Mutational analysis of an antibody Fv designed against a DUF2442 domain-containing protein

The target was a DUF2442 domain-containing protein from Synergistales, or possibly one domain of it: MNMQTRYFRSGKALPEYRLDIRMATGAHIEFDFASRLNTMRFGVLKDEKLFATAFTDGESLLFGKDGPAKVSISATDFMDLVLVDKTGDFPGA

The starting Fv, with VH and VL each numbered sequentially, was: VH: EVTLKESGPALVKPTQTLTLTCTFSGFSLSTSGVEVGWIRQPPGKALEWLANINYKDKKYYNPSLKNRLTISKDTSKNQVVLTMTNMDPVDTATYYCARSDVLPFAVWGQGTMVTVSS VL: DIQMTQSPSSLSASVGDRVTITCLASEDVGQFLAWYQQKPGKAPKLLIYAIDYLESGVPSRFSGSGSGTDYTLTISSLQPEDFATYYCQQLLGSAWTFGGGTKVEIK

Folding the sequences together gives this model.
Amino acid sequence: MNMQTRYFRSGKALPEYRLDIRMATGAHIEFDFASRLNTMRFGVLKDEKLFATAFTDGESLLFGKDGPAKVSISATDFMDLVLVDKTGDFPGA
Amino acid sequence: EVTLKESGPALVKPTQTLTLTCTFSGFSLSTSGVEVGWIRQPPGKALEWLANINYKDKKYYNPSLKNRLTISKDTSKNQVVLTMTNMDPVDTATYYCARSDVLPFAVWGQGTMVTVSS
Amino acid sequence: DIQMTQSPSSLSASVGDRVTITCLASEDVGQFLAWYQQKPGKAPKLLIYAIDYLESGVPSRFSGSGSGTDYTLTISSLQPEDFATYYCQQLLGSAWTFGGGTKVEIK
């Protein structure tokens, strides 16, 4: 029995609010999160200690390791961030 | 405070069916992401994962033991039950239940020793 | 099934020694790798999850590292309370396989 299907293999914080993400498919994505820190959804990640807690449970990228995650980004949400800014907060630079 | 406690017989005869109950408190198995699992350890030997049941009632079994294991839950009683058929002396072990969520097994019961002999 | 080969199966060390325990996975398990400590007669205790994150209350002398198939638990300066058996576990596959364990004994 397969325990569960995973979208993310790993997700780790890099300097300057970047994420080093490996997908279960083998894709490697370095995502620059800095432009999203001035939004309501992700403003709490300006806290570098919180940002540095990035990891994955396979289905989501998670921030905050003590109890429930403080920020959770599903695979669908992550792909939306990569492809389209649906929040309207991305400045277009 | 999250706690789990195993209960069941200390002695089982060969060929009998073992039924173990994990009674827990401080959390609900209805909570998203929560799982309860069973792990055993023969005296002086390694840990062996047996089964998990999650908040959606999905069940996962060790492939080498799948035909002998059944896991179920009663959310209203805060219980998870493991049944293992056709017990053999090699199944003598301490049996643990443990809680997982986004972390691996972070909270364990104290374990219950089950001896299989005539 | 993903196999976990843990080495050494036992080691002897003195208080203050640097101890290194290795787990080799049969395939890349990503961040789905945990370490446990177990003392005689006790349930296992989660030490490290996601390769290198310390569980709450775990002393900073414990650290995890690794990538791909090779993973390491390190105790930088062994203390009397660290004499125990250590297990790795992978959580990627269809069964959450444990390593065979490493017993750390007093030299």
């Amino acid at each position: 029995m397969n325990m569960q299907t995973r979208y993310f293999r790993s997700g780790k914080a890099l300097p300057e609010y970047r994420l080093d993400i490996r997908m279960a498919t083998g894709a490697h994505i370095e995502f620059d999160f800095a432009s999203r820190l001035n939004t309501m959804r992700f403003g709490v990640l300006k806290d570098e200690k919180l940002f540095a807690t990035a990891f994955t449970d396979g289905e989501s990228l998670l921030f905050g390791k003590d109890g429930p995650a403080k920020v959770s980004i599903s695979a669908t949400d992550f792909m939306d961030l990569v492809l389209v800014d649906k929040t309207g907060d991305f400045p277009g630079a | 405070e999250v706690t789990l406690k195993e209960s069941g017989p200390a002695l089982v005869k060969p060929t009998q069916t073992l039924t173990l109950t994990c009674t827990f408190s401080g959390f609900s198995l209805s909570t998203s992401g929560v799982e309860v699992g069973w792990i055993r350890q023969p005296p002086g030997k390694a840990l062996e994962w047996l089964a998990n049941i999650n908040y959606k009632d999905k069940k996962y079994y060790n492939p080498s033991l799948k035909n002998r294991l059944t896991i179920s839950k009663d959310t209203s009683k805060n219980q998870v039950v493991l049944t293992m058929t056709n017990m053999d002396p090699v199944d003598t072990a301490t049996y643990y239940c443990a809680r997982s969520d986004v972390l691996p097994f972070a909270v364990w019961g104290q374990g219950t020793m089950v001896t299989v002999s005539s | 099934d993903i196999q976990m080969t843990q080495s050494p199966s036992s080691l002897s060390a003195s208080v203050g020694d640097r101890v290194t325990i290795t787990c080799l996975a049969s395939e890349d398990v990503g961040q789905f790798l945990a370490w446990y400590q177990q003392k005689p007669g006790k349930a296992p205790k989660l030490l490290i999850y996601a390769i290198d994150y310390l569980e709450s209350g775990v002393p900073s002398r414990f650290s995890g590292s690794g990538s791909g198939t090779d993973y390491t638990l390190t105790i930088s300066s062994l203390q009397p309370e660290d004499f125990a058996t250590y297990y790795c576990q992978q959580l990627l596959g269809s069964a959450w396989t444990f390593g065979g364990g490493t017993k750390v004994e007093i030299k």

All structures and binding changes came from computational predictions of each variant's interface, and none was measured.

Trial 1 introduced VL p.Asp28Tyr in CDR-L1, where the aspartate formed a salt bridge with target Arg22. Carrying this mutation, the binder was predicted to be greatly impaired relative to the starting design, which remained the running best. No reliable pose emerged, possibly because a bulky neutral ring could not replace the charge pairing.

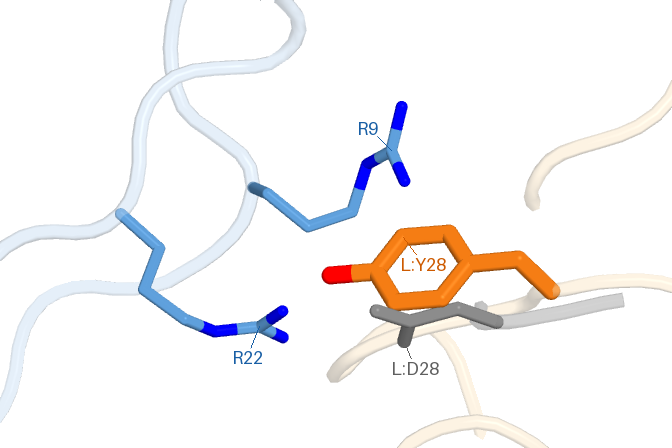
VL p.Asp28Tyr overlaid on the earlier pose near target Arg9 and Arg22, with the old side chain gray, the new one orange and target residues blue. Throughout, dashed lines are the polar contacts of just the one model drawn; only those that persist from model to model count as bonds in the text.

Trial 2 combined VL p.Gly93Ser and p.Ser94Asp in CDR-L3, where both original residues grazed target Met3. Predicted affinity turned out about the same, and neither was kept. The new serine and aspartate brushed target Arg6 and Met1, respectively. VL Tyr53 gained a hydrogen bond to the target Ala52 backbone, while VH Trp49, Asn52 and Tyr60 lost their packing against target Met3, suggesting that this packing was dispensable or compensated.

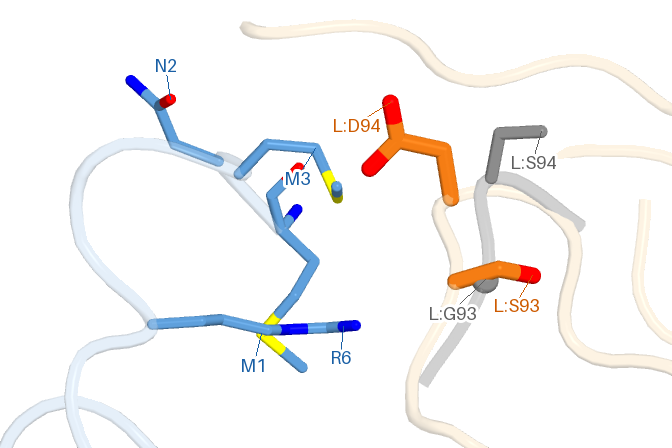
VL p.Gly93Ser and p.Ser94Asp with target Met1, Asn2, Met3 and Arg6.

Trial 3 paired VL p.Ala50Thr and p.Tyr53Met in CDR-L2. Both original residues lay against target Phe55, and the tyrosine also contacted target Thr53 and Ala54, hydrogen-bonding to the latter's backbone. With these in place, the modelled binder fell far short of the running best, and both were discarded. Its placement was uncertain; a branched threonine may have crowded target Phe55, but the two effects were not separated.

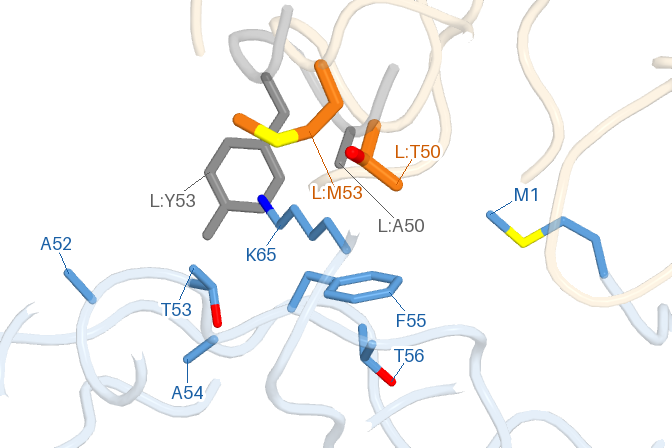
VL p.Ala50Thr and p.Tyr53Met with target Thr53, Ala54 and Phe55.

Trial 4 tested VL p.Val29Met and p.Tyr49Leu. The valine lightly touched target Arg9, and the framework tyrosine rested on target Phe55 and Lys65. The prediction indicated probably no real difference in affinity, and the running best stood. The methionine remained marginal, the leucine retained only target Lys65, and VL Tyr53 lost its hydrogen bond to target Ala54. The lost contacts appeared nonessential here.

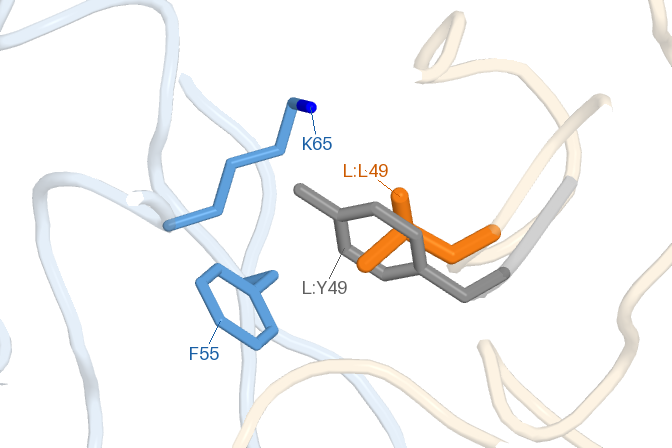
VL p.Tyr49Leu with target Phe55 and Lys65.

Trial 5 combined VL p.Asp52Gly, p.Tyr53Glu and p.Leu91Asp. The aspartate had paired with target Lys12, the tyrosine had covered target Thr53 to Phe55, and the leucine backbone had hydrogen-bonded to target Arg6. Carrying all three, the binder was severely impaired in predicted binding and was dropped. It could not be placed confidently, perhaps because a salt bridge and aromatic packing were removed together.

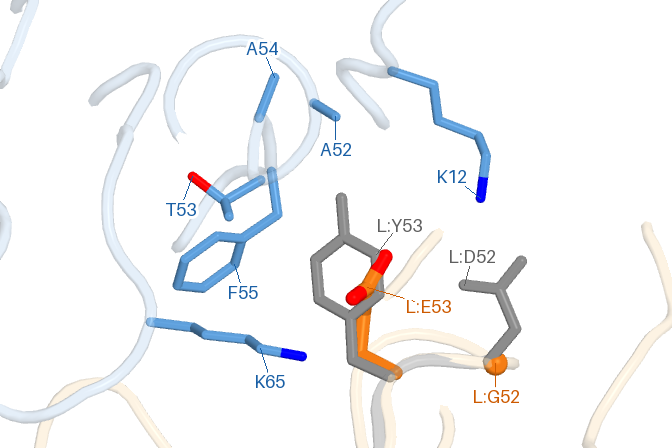
VL p.Asp52Gly and p.Tyr53Glu overlaid on the earlier pose near target Lys12, Thr53 and Phe55.

Trial 6 joined VH p.Lys59Val and p.Tyr61Met, at sites without stable target contact, to VL p.Tyr53Arg, at the tyrosine covering target Thr53 to Phe55. Computed affinity was essentially unchanged, and none was retained. The arginine hydrogen-bonded to the target Thr53 backbone, which may have offset the loss of the ring's contacts.

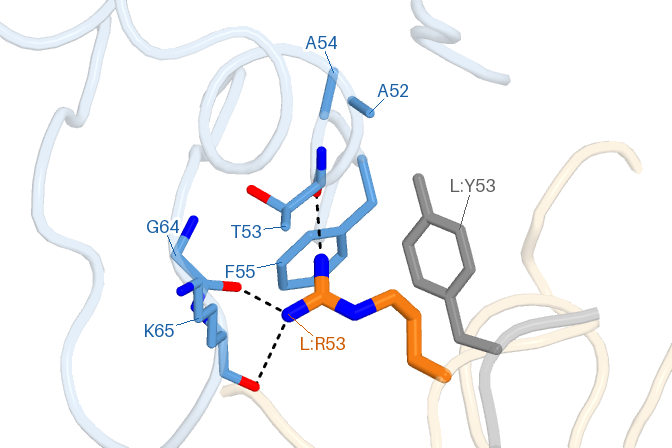
VL p.Tyr53Arg with target Thr53, Ala54 and Phe55.

Trial 7 introduced VL p.Leu92Phe in CDR-L3, where the leucine leaned on target Arg9. With it in place, the binder was predicted to outbind the running best and replaced it. The phenylalanine packed against both target Arg6 and Arg9, plausibly because a flat ring suits arginine's planar charged group. VL Asp28 also gained packing and a salt bridge with target Arg9, and VL Phe32 reached target Thr56.

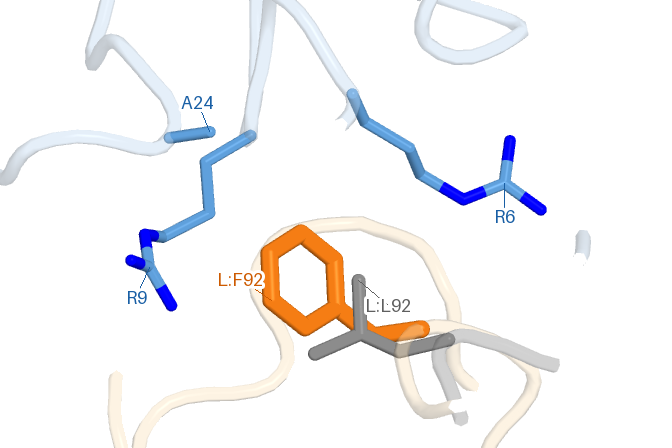
VL p.Leu92Phe with target Arg6, Arg9 and Ala24.

Trial 8 paired VL p.Val29Trp and p.Leu91Trp. The valine skimmed target Arg9, while the leucine contacted target Met1 and bonded through its backbone to target Arg6. The prediction pointed to a large loss of affinity, and the pair was rejected. No dependable pose was found; two tryptophans may have been too bulky for the loops facing these arginines.

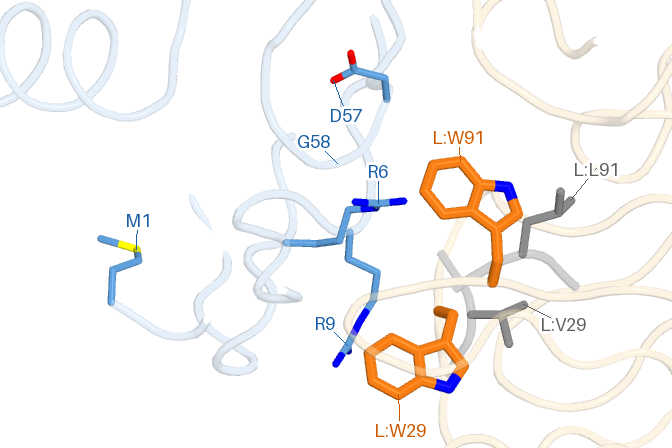
VL p.Val29Trp and p.Leu91Trp with target Met1, Arg6 and Arg9.

Trial 9 tested VL p.Gln31Ser and p.Tyr49Gln. VL Gln31 shared a backbone-to-backbone hydrogen bond with target Arg9, packed against target Ser10, Lys12 and Phe55, and bonded to the backbones of target Gly11 and Thr56. The tyrosine contacted target Lys65 and bonded to its backbone. Carrying both mutations, the binder was predicted to bind far more weakly and was set aside. Its pose was unresolved, and the smaller side chains may have failed to span these contacts.

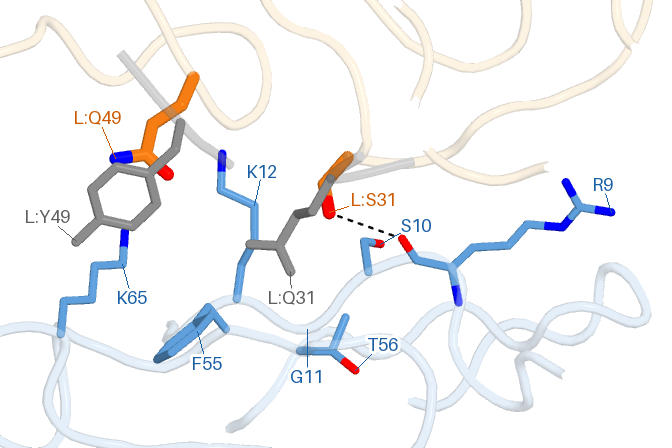
VL p.Gln31Ser and p.Tyr49Gln with target Gly11, Phe55, Thr56 and Lys65.

Trial 10 combined VH p.Gly33Asp, at a site without persistent contact, and VL p.Ser94Asp, where the serine brushed target Asn2 and Met3. Predicted affinity turned out similar, and neither was adopted. The VH aspartate stayed unengaged and the VL aspartate only grazed target Met3 and Gln4, consistent with peripheral positions.

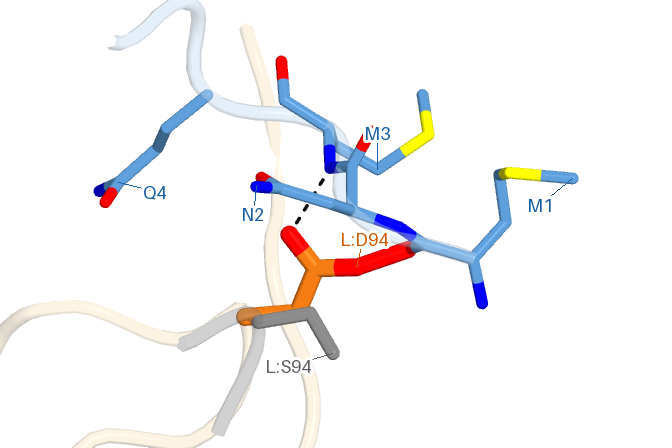
VL p.Ser94Asp with target Asn2, Met3 and Gln4.

Trial 11 introduced VL p.Gln31Asn, shortening the glutamine that bridged target Gly11 and Thr56. The modelled binder appeared to underperform the running best, so glutamine stayed. Asparagine preserved the hydrogen bonds but packed against target Thr56 instead of Lys12. Salt bridges from VL Asp28 to target Arg9 and VL Asp52 to target Lys12 disappeared, and VL Tyr53 shifted a hydrogen bond from target Ala52 to Thr53. The shorter amide may have kept its bonds at its neighbours' expense.

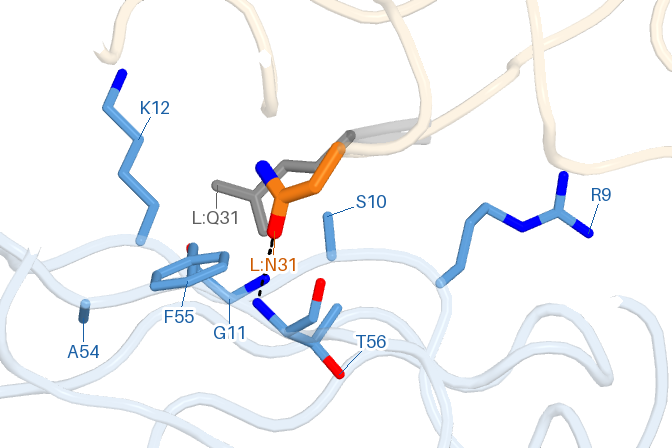
VL p.Gln31Asn with target Arg9, Gly11, Lys12 and Thr56.

Trial 12 made VL p.Gln31Trp at the same bridging glutamine. The computed result was a probable steep fall in affinity, and the mutation was discarded. No credible pose formed. Together with the preceding trial, this suggested that the site preferred an amide of glutamine's length.

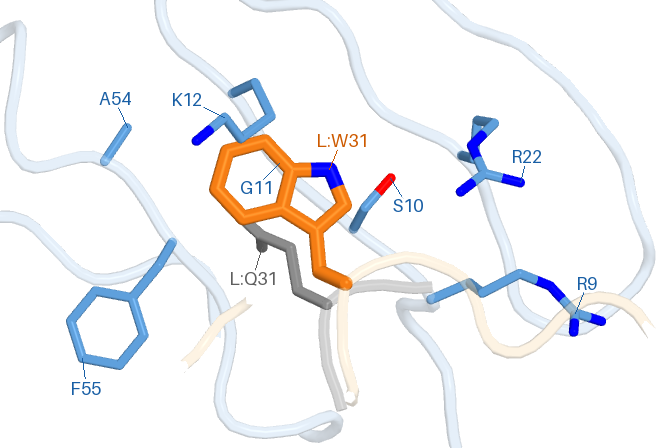
VL p.Gln31Trp overlaid on the earlier pose near target Arg9, Gly11, Lys12 and Phe55.

Trial 13 combined VL p.Ile51Glu, p.Tyr53Lys and p.Leu91Tyr. The isoleucine had no lasting contact. The tyrosine bonded to the target Ala52 and Ala54 backbones and lay against target Thr53, Phe55 and Lys65, and the leucine engaged target Met1 and Arg6. Carrying these mutations, the binder improved in predicted binding and became the running best. VL Glu51 took over the salt bridge to target Lys12 from VL Asp52, and VL Lys53 kept the packing on target Thr53 and the bond to Ala54. VL Tyr91 retained the backbone bond to target Arg6, and VL Tyr49 regained target Phe55. A better-placed carboxylate may have helped, but no mutation was tested alone.

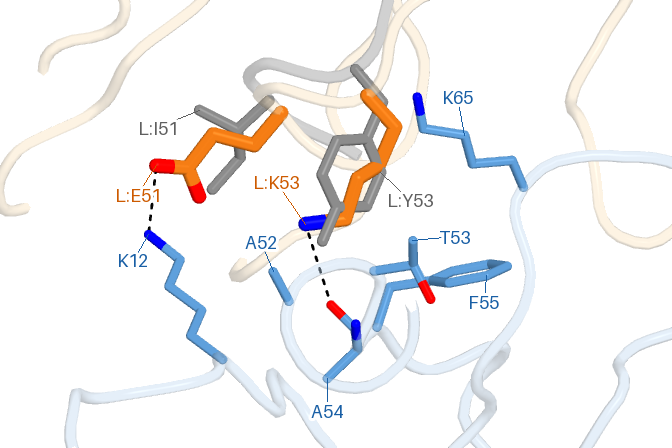
VL p.Ile51Glu and p.Tyr53Lys with target Lys12, Thr53 and Ala54.

Trial 14 tested VH p.Val102Thr with VL p.Val29Ile and p.Phe32Tyr. The VH valine, in CDR-H3, contacted target Phe55, Asp57 and Leu62, the VL valine had no steady partner, and the phenylalanine nestled among target Arg6, Arg9 and Thr56 to Gly58. Predicted affinity turned out lower, and none was kept. The threonine only brushed the valine's partners, and the isoleucine stayed unengaged. The tyrosine bonded to the target Phe8 and Gly58 backbones but packed only against the arginines. Added polarity at either contact site may have cost more in packing than it returned.

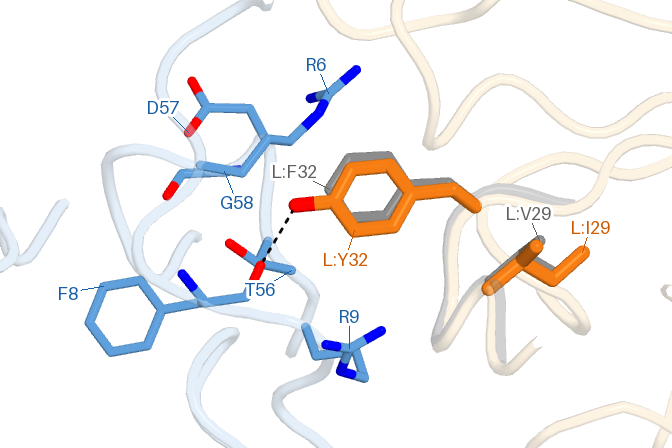
VL p.Val29Ile and p.Phe32Tyr with target Arg6, Phe8, Arg9 and Gly58.

Trial 15 combined VH p.Val102Leu with VL p.Val29Leu and p.Gly30Glu. The VH valine sat against target Phe55, Asp57 and Leu62, the VL valine was unengaged, and the glycine grazed target Arg9 and Arg22. With these in place, the binder was predicted to trail the running best by far and was dropped. No pose was well defined. Crowding by the VH leucine or loss of glycine's backbone freedom could have contributed.

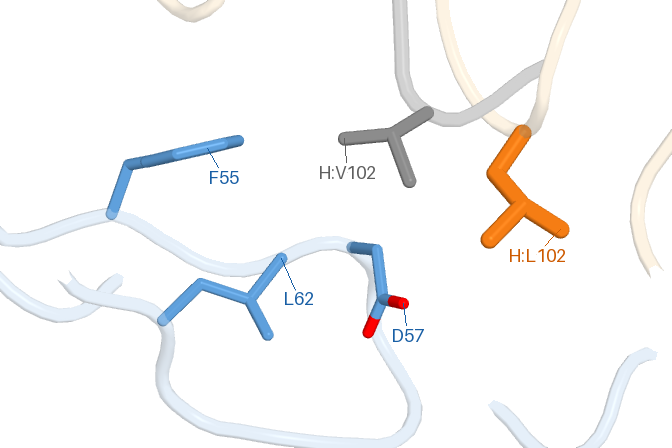
VH p.Val102Leu overlaid on the earlier pose near target Phe55, Asp57 and Leu62.

Trial 16 paired VL p.Ser94Asp and p.Trp96Glu, at positions that by then lacked stable target contacts. The prediction indicated a probable gain in affinity, and both entered the running best. The aspartate merely brushed target Asn2, Met3 and Gln4, and the glutamate found no regular partner, so the contacts did not explain the gain.

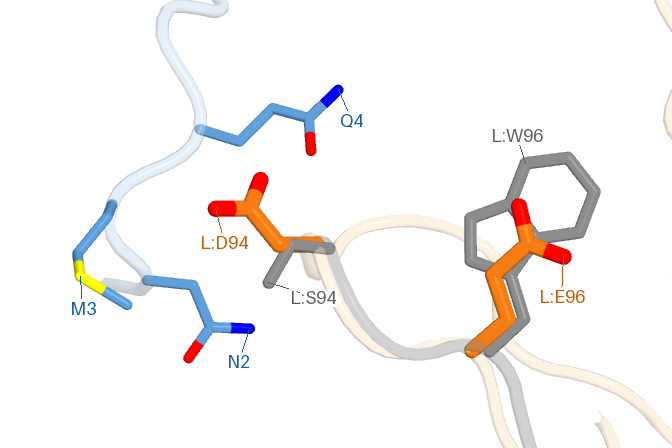
VL p.Ser94Asp and p.Trp96Glu with target Asn2, Met3 and Gln4.

Trial 17 introduced VL p.Phe32Leu, p.Ala50Ile and p.Lys53His. The phenylalanine lay among target Arg6, Arg9 and Thr56 to Gly58, and the alanine against target Phe55. The lysine contacted target Thr53 and bonded to the backbone on either side of it. Carrying all three, the binder was greatly impaired in computed binding and was rejected. It had no reliable placement, possibly through loss of the phenyl ring or crowding at target Phe55.

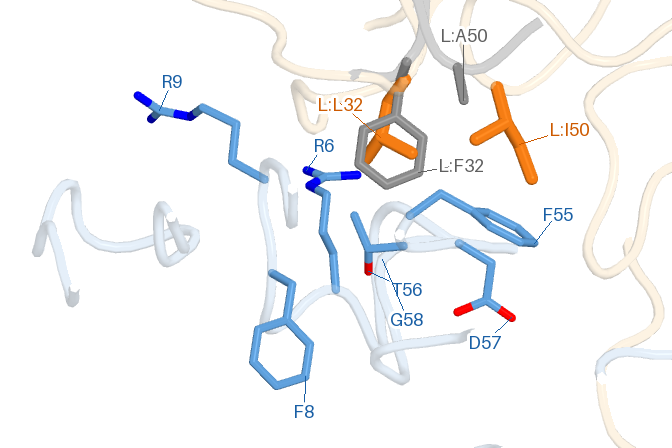
VL p.Phe32Leu and p.Ala50Ile with target Arg6, Arg9, Phe55 and Asp57.

Trial 18 combined VH p.Lys56Asn and VL p.Gly93Ser, neither at a site of sustained contact. Predicted affinity turned out about the same, and the running best stood. The asparagine remained unengaged and the serine only skimmed target Gln4, which probably accounted for the lack of effect.

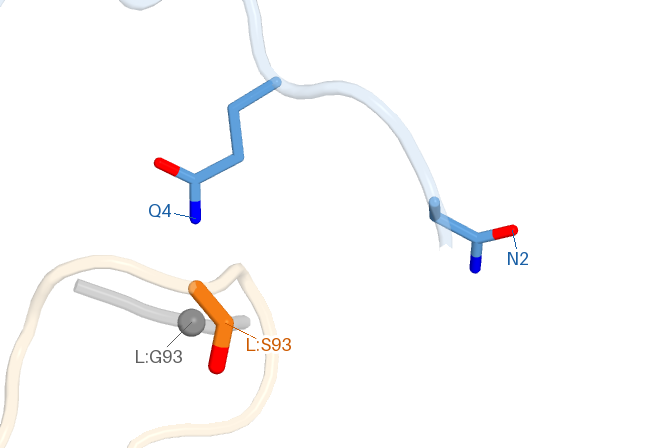
VL p.Gly93Ser with target Asn2 and Gln4.

The best design overall came from trial 16 and carried VL p.Ile51Glu, p.Tyr53Lys, p.Leu91Tyr, p.Leu92Phe, p.Ser94Asp and p.Trp96Glu. It was predicted to bind far better than the starting design, with moderate confidence in the modelled interface. Its sequence was: VH: EVTLKESGPALVKPTQTLTLTCTFSGFSLSTSGVEVGWIRQPPGKALEWLANINYKDKKYYNPSLKNRLTISKDTSKNQVVLTMTNMDPVDTATYYCARSDVLPFAVWGQGTMVTVSS VL: DIQMTQSPSSLSASVGDRVTITCLASEDVGQFLAWYQQKPGKAPKLLIYAEDKLESGVPSRFSGSGSGTDYTLTISSLQPEDFATYYCQQYFGDAETFGGGTKVEIK

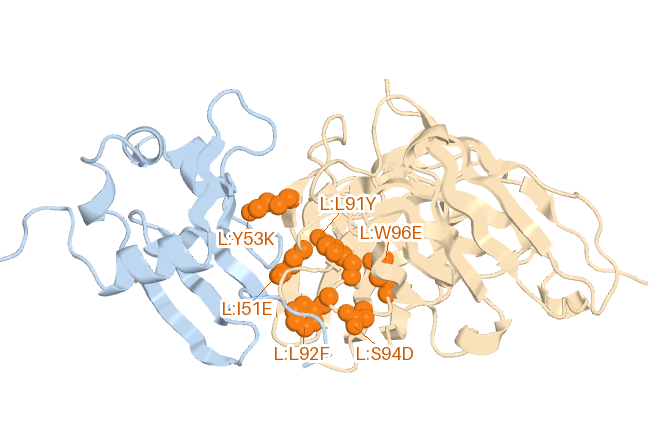
The final complex, with the target pale blue, the binder pale orange and side chains that differ from the start as orange spheres.

The predictions favored an interface carried mainly by VL. At its centre, they preferred glutamine at VL 31 to reach the target Gly11 and Thr56 backbones, and phenylalanine at VL 92, alongside VL Phe32, against target Arg6 and Arg9. Acidic residues complemented the basic patch, with VL Asp28 pairing with target Arg9 and Arg22, and VL Glu51 with target Lys12. Target Phe55 was met by the compact, nonpolar VL Ala50 and VH Val102, together with VL Tyr49. VL 53 accepted tyrosine, arginine or lysine, all able to donate hydrogen bonds to the target backbone, while VL 91 held target Arg6 through its own backbone with either leucine or tyrosine. The acidic pair at VL 94 and 96 was favored without a clear structural reason.

The predictions argued against replacing VL Asp28 with tyrosine and against shortening or enlarging VL Gln31. On the less direct evidence of combined mutations, they also disfavored larger residues at VL 50, substitutions of VL Phe32 or VH Val102, and aspartate or tryptophan at VL 91.